The target is FliK, the flagellar hook-length control protein of an unclassified Desulfosporosinus, or possibly one domain of it.

Target sequence: MAFLTTGLIDNTPVLGVRPSATFQIRISNDDLVIPGTVEITGIRLIGDTLRDTYVLELFAIPANTAVVRNYTADFDAFEFQFITAGTIEISAWGKDAAGNLVAAQRVLAEELNPIV

Starting binder sequence: MKKYLVEMKFKIDKKEYKKYRNLSKDEAEHEGGFILENEEYAEKVFELHKKIFRKFAERHKEIKKMRLVARLYEIDENGKEKLIDELDIKVKRQ

All structures and binding effects described here are computed, and none should be taken as an experimental result.

The first variant, L23R, leaves predicted affinity essentially unchanged, and the starting design is kept. Binder L23 sits in a loop against target Y71, whereas the arginine finds no lasting partner. This hydrophobic contact appears to contribute little.

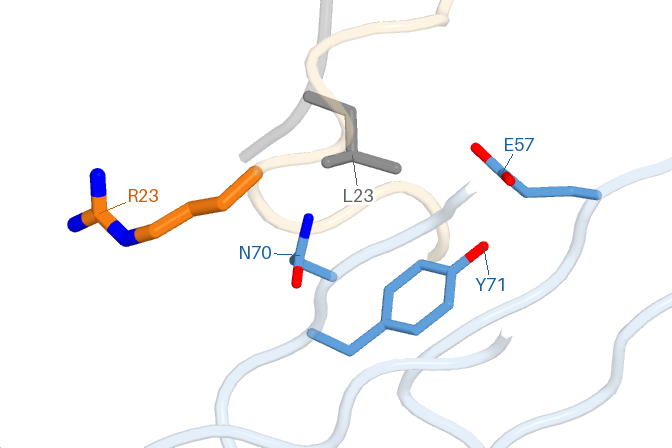
Close-up of L23R with target E57, N70 and Y71, showing the old side chain in gray, the new one in orange and target residues in blue. Throughout, dashed lines are the polar contacts of just the one model drawn; only those that persist from model to model count as bonds in the text.

F34L gives a poorer predicted binder and is dropped. From the binder's second strand, F34 rests on target P35, A60 and P62; with leucine there, the binder cannot be placed reliably. A broad aromatic ring may cover this proline-flanked patch better than a smaller, branched chain.

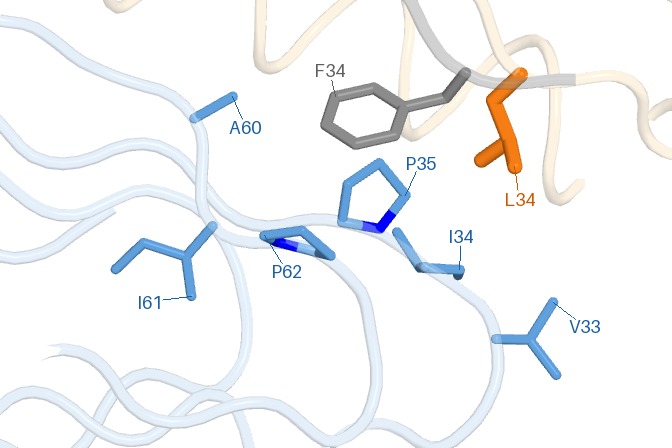
F34L with target V33, I34, P35, A60, I61 and P62.

With F53Y/F56W the modelled interaction gets weaker, and neither swap is kept. Both phenylalanines lie in the binder's second helix and touch target L58, with F56 also reaching E39 and L56. The variant has no dependable binding position. The added hydroxyl or the larger ring may fit poorly here, but their effects cannot be separated.

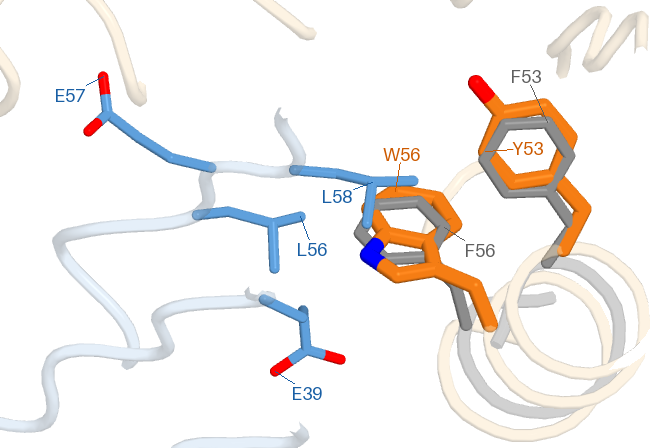
F53Y/F56W with target E39, L56, E57 and L58.

R59E ranks far lower than the starting design and is discarded. In the same helix, R59 forms a salt bridge with target E39, hydrogen-bonds to T41 and Q81, and lies against F3 and I83. Glutamate would put a negative charge beside E39, which plausibly explains why the complex becomes uncertain.

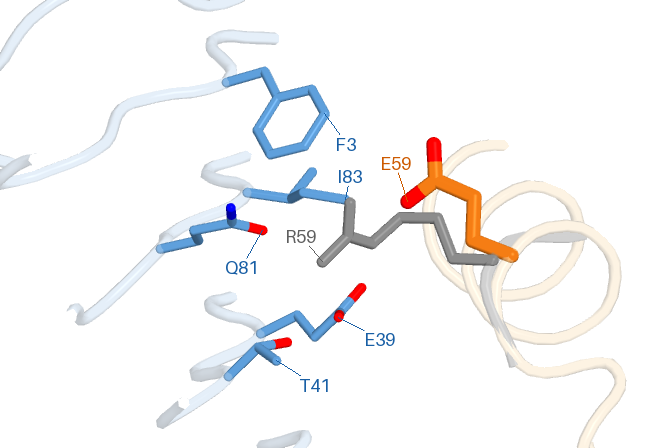
R59E laid onto the earlier design's pose, with target F3, E39, T41, Q81 and I83.

Y20Q makes no appreciable difference to predicted affinity and is not adopted. The loop tyrosine leans on target T53 and Y54, while glutamine only grazes D52 and Y54. Binder R21 also loses its salt bridge to target E57, and binder K44 gains contact with target I34. Neither the ring nor that salt bridge seems essential.

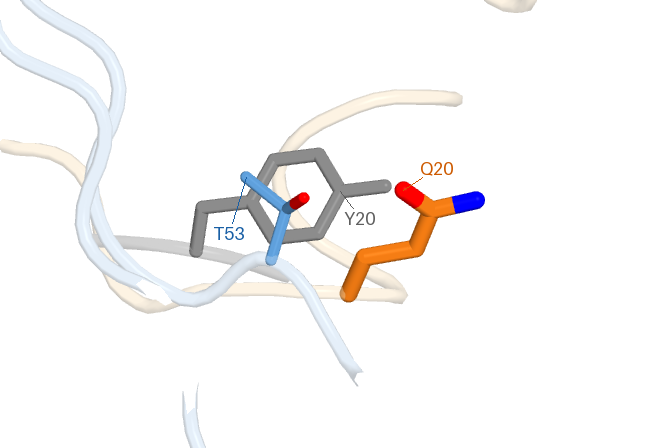
Y20Q with target T53, the old binder laid onto the new pose.

F56I ranks level with the starting design, which stays in place. Isoleucine retains the contacts with target E39 and L58 but not L56. Binder H60 now packs against E39, while binder I63 leaves L56 and the R21 salt bridge disappears. Position 56 apparently accepts a nonaromatic hydrophobic side chain.

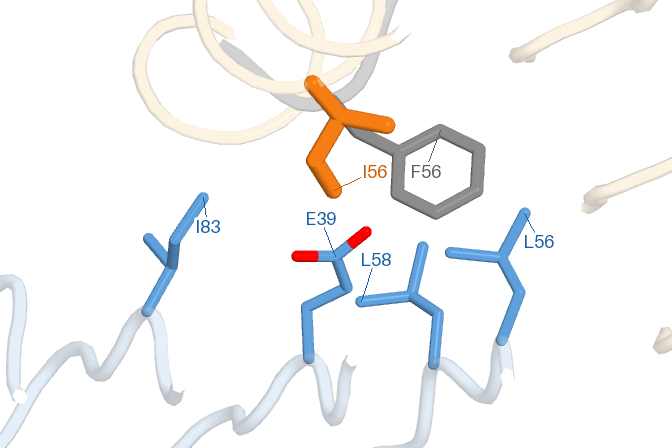
F56I with target E39, L56, L58 and I83.

I12M/R21E is a better predicted binder and becomes the best design so far. Position 12, in the binder's first strand, has no persistent target contact before or after. Position 21 gives up its salt bridge to target E57; as glutamate it makes a main-chain hydrogen bond with Y54, touches Y71 and T72, and hydrogen-bonds to the T72 backbone. Binder L23 and H60 pick up target R69 and T41, respectively, while binder F10 leaves target L58 and binder V45 leaves target I34. A reseated loop could explain the gain, but neither swap is tested alone.

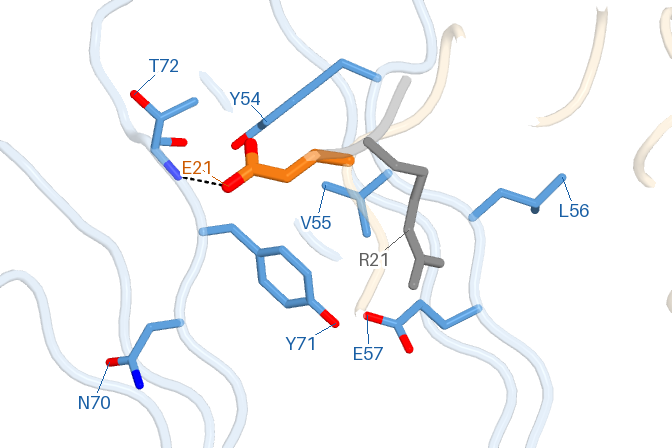
R21E with target Y54, V55, L56, E57, N70, Y71 and T72.

When R59E is made on this new background, predicted affinity decreases, so arginine stays. The binder takes up a different position, lacking the arginine's bonds to target E39, T41 and Q81, and E59 ends up near target D52, another acid. This again suggests that the arginine helps hold the helix in place.

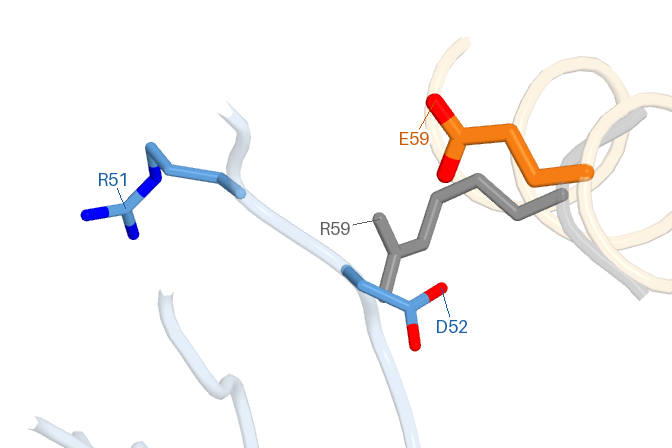
R59E with target R51 and D52, the old binder laid onto the new pose.

R59F/E62P makes the modelled interaction much weaker and is set aside. Phenylalanine cannot reproduce the salt bridge and hydrogen bonds of R59, and proline restricts a binder loop where E62 only brushes target T53. No clear binding arrangement emerges, and either swap could be responsible.

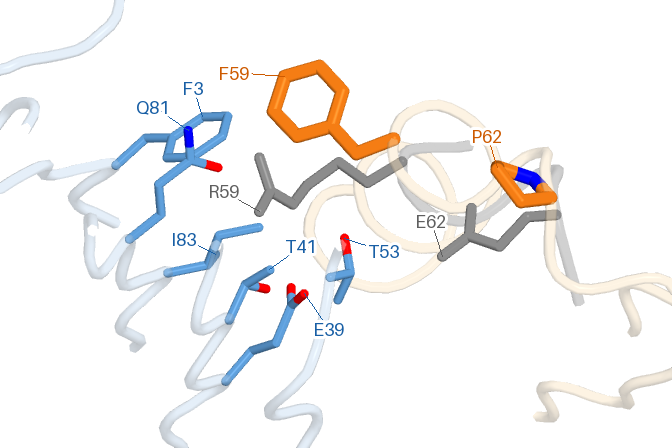
R59F/E62P with target F3, E39, T41, T53, Q81 and I83.

F56Q is a far poorer predicted binder than the best design so far and is not retained. The phenylalanine's packing against target E39, L56 and L58 gives way to an ill-defined complex. Since isoleucine is tolerated on the starting background, the likely problem is a polar amide facing the target leucines, rather than loss of the ring.

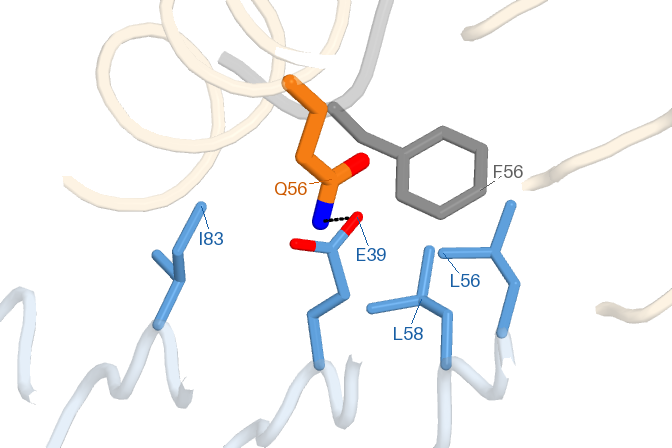
F56Q with target E39, L56, L58 and I83.

With V45A, predicted affinity increases sharply, and the swap is carried forward. Both valine and alanine touch target P35 from the binder's second helix. Elsewhere, binder M8, F10 and E21 gain packing against target A60, L58 and Y54, respectively. E21 loses its Y71 contact and its bond to the T72 backbone, and binder H49 stops packing against target T37. The smaller side chain may let the binder settle more closely, and alanine also favors a helix more than valine does.

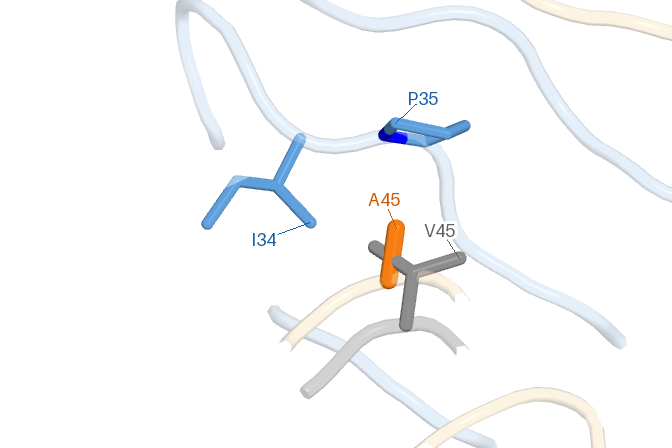
V45A with target I34 and P35.

For R59D the modelled interaction gets much weaker, and the best design so far stands. The arginine's network with target E39, T41 and Q81 and its packing on F3 and I83 are replaced by no trustworthy arrangement. Aspartate is short as well as acidic, so it probably offers neither the reach nor the charge that this site favors.

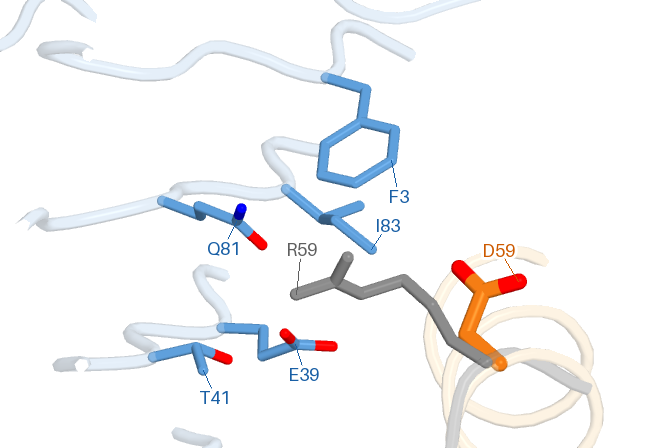
R59D laid onto the earlier design's pose, with target F3, E39, T41, Q81 and I83.

Y41N ranks higher and becomes the best design so far. In the binder's second helix, asparagine touches the same target residues as tyrosine, V33 and I34. The contacts do not explain the gain, though they suggest that this target loop needs no aromatic partner here.

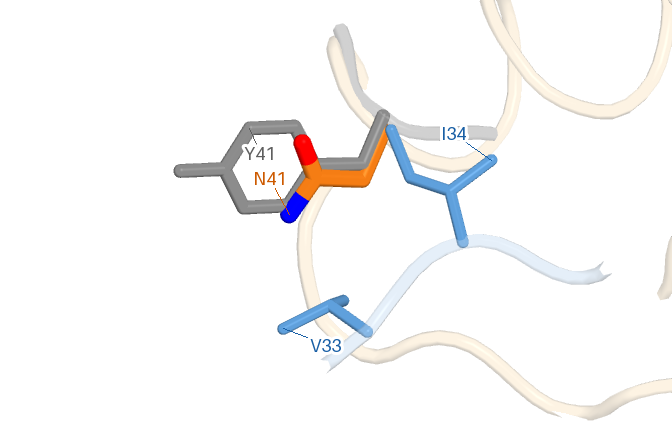
Y41N with target V33 and I34.

Predicted affinity decreases with E21W/N22E, and both swaps are dropped. In the binder loop, E21 makes a main-chain hydrogen bond with target Y54, while N22 bonds to the L56 backbone and touches E57. W21 instead lies against L56 and E57, and E22 has no regular contact. Losing both hydrogen bonds, or bringing an acid toward E57, may outweigh the new packing; the individual effects are unresolved.

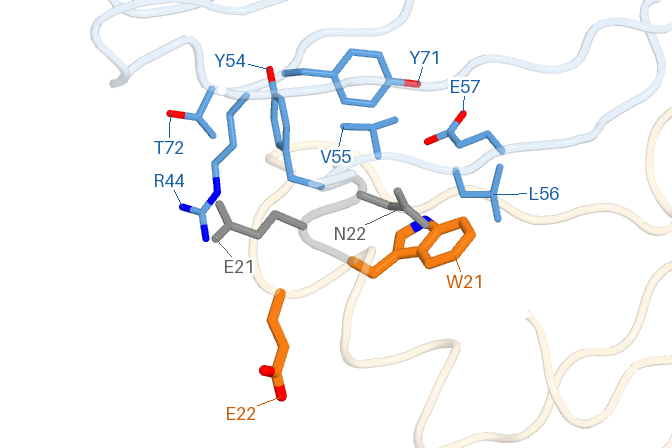
E21W/N22E with target R44, Y54, V55, L56, E57, Y71 and T72.

F10W/L36P gives a poorer predicted binder and is not taken forward. Tryptophan keeps the contact that binder F10 makes with target L58, but proline loses those of binder L36 with target V33 and P35. Binder K55 gains target I83. Proline removes a backbone hydrogen-bond donor and could distort the binder's second strand, although the bulkier tryptophan may also contribute.

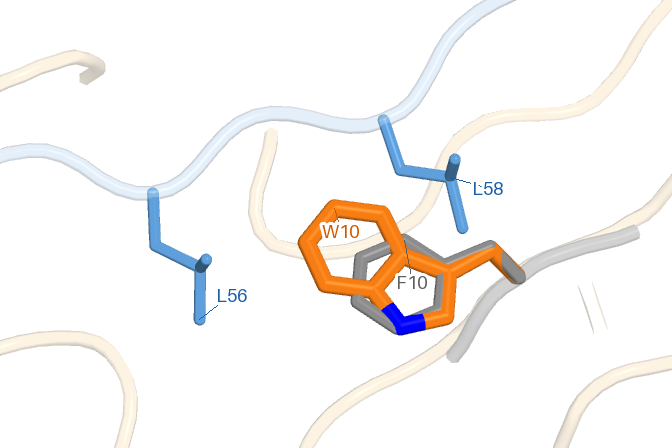
F10W with target L56 and L58.

N41Q leaves the modelled interaction about as strong as before, so asparagine remains. Glutamine meets the same target residues, V33 and I34, suggesting that the position has room for either amide.

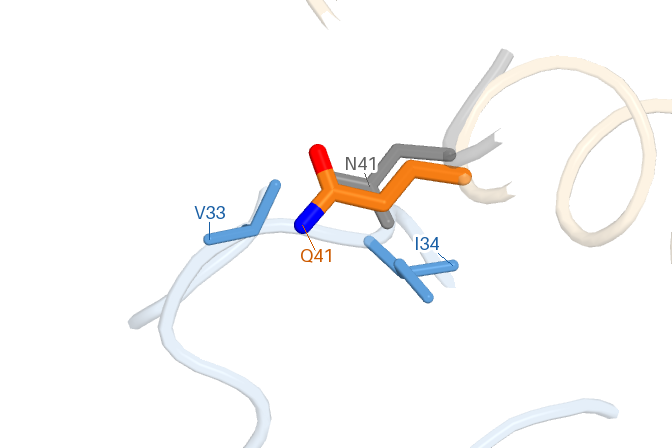
N41Q with target V33 and I34.

The best design overall carries I12M/R21E/Y41N/V45A. It is a far better predicted binder than the start, and its interface is modelled with confidence.

Final binder sequence: MKKYLVEMKFKMDKKEYKKYENLSKDEAEHEGGFILENEENAEKAFELHKKIFRKFAERHKEIKKMRLVARLYEIDENGKEKLIDELDIKVKRQ

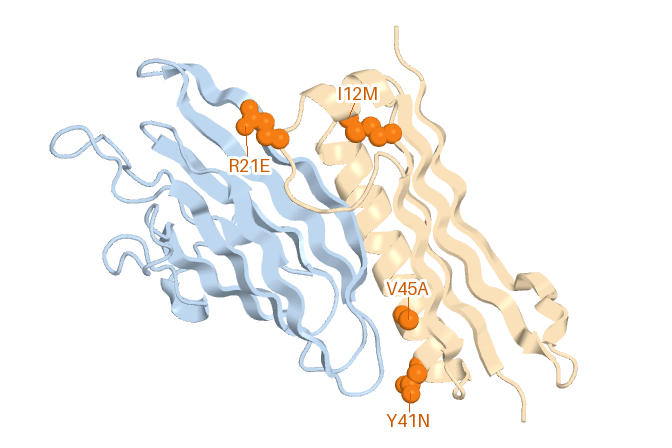
The final complex, with the target in pale blue, the binder in pale orange and side chains that differ from the start as orange spheres.

The predictions favor a binder that lays its second helix across the target's strands, with arginine at binder position 59 engaging target E39, T41 and Q81. Binder position 56 calls for a hydrophobic side chain, phenylalanine or isoleucine, against target L58. Binder F10, I52 and F53 also surround that leucine, though none is varied alone. Along the target stretch from V33 to P35, the preferred binder residues are phenylalanine at 34, a small alanine at 45 and an amide at 41. The best design also has loop residues E21 and N22 hydrogen-bonded to the backbone of target Y54 and L56, whereas the original side chains at binder positions 20 and 23 seem dispensable.

The predictions argue against an acid at binder position 59, glutamine at 56 and leucine at 34. F53Y/F56W, R59F/E62P, E21W/N22E and F10W/L36P are also disfavored, but only as pairs.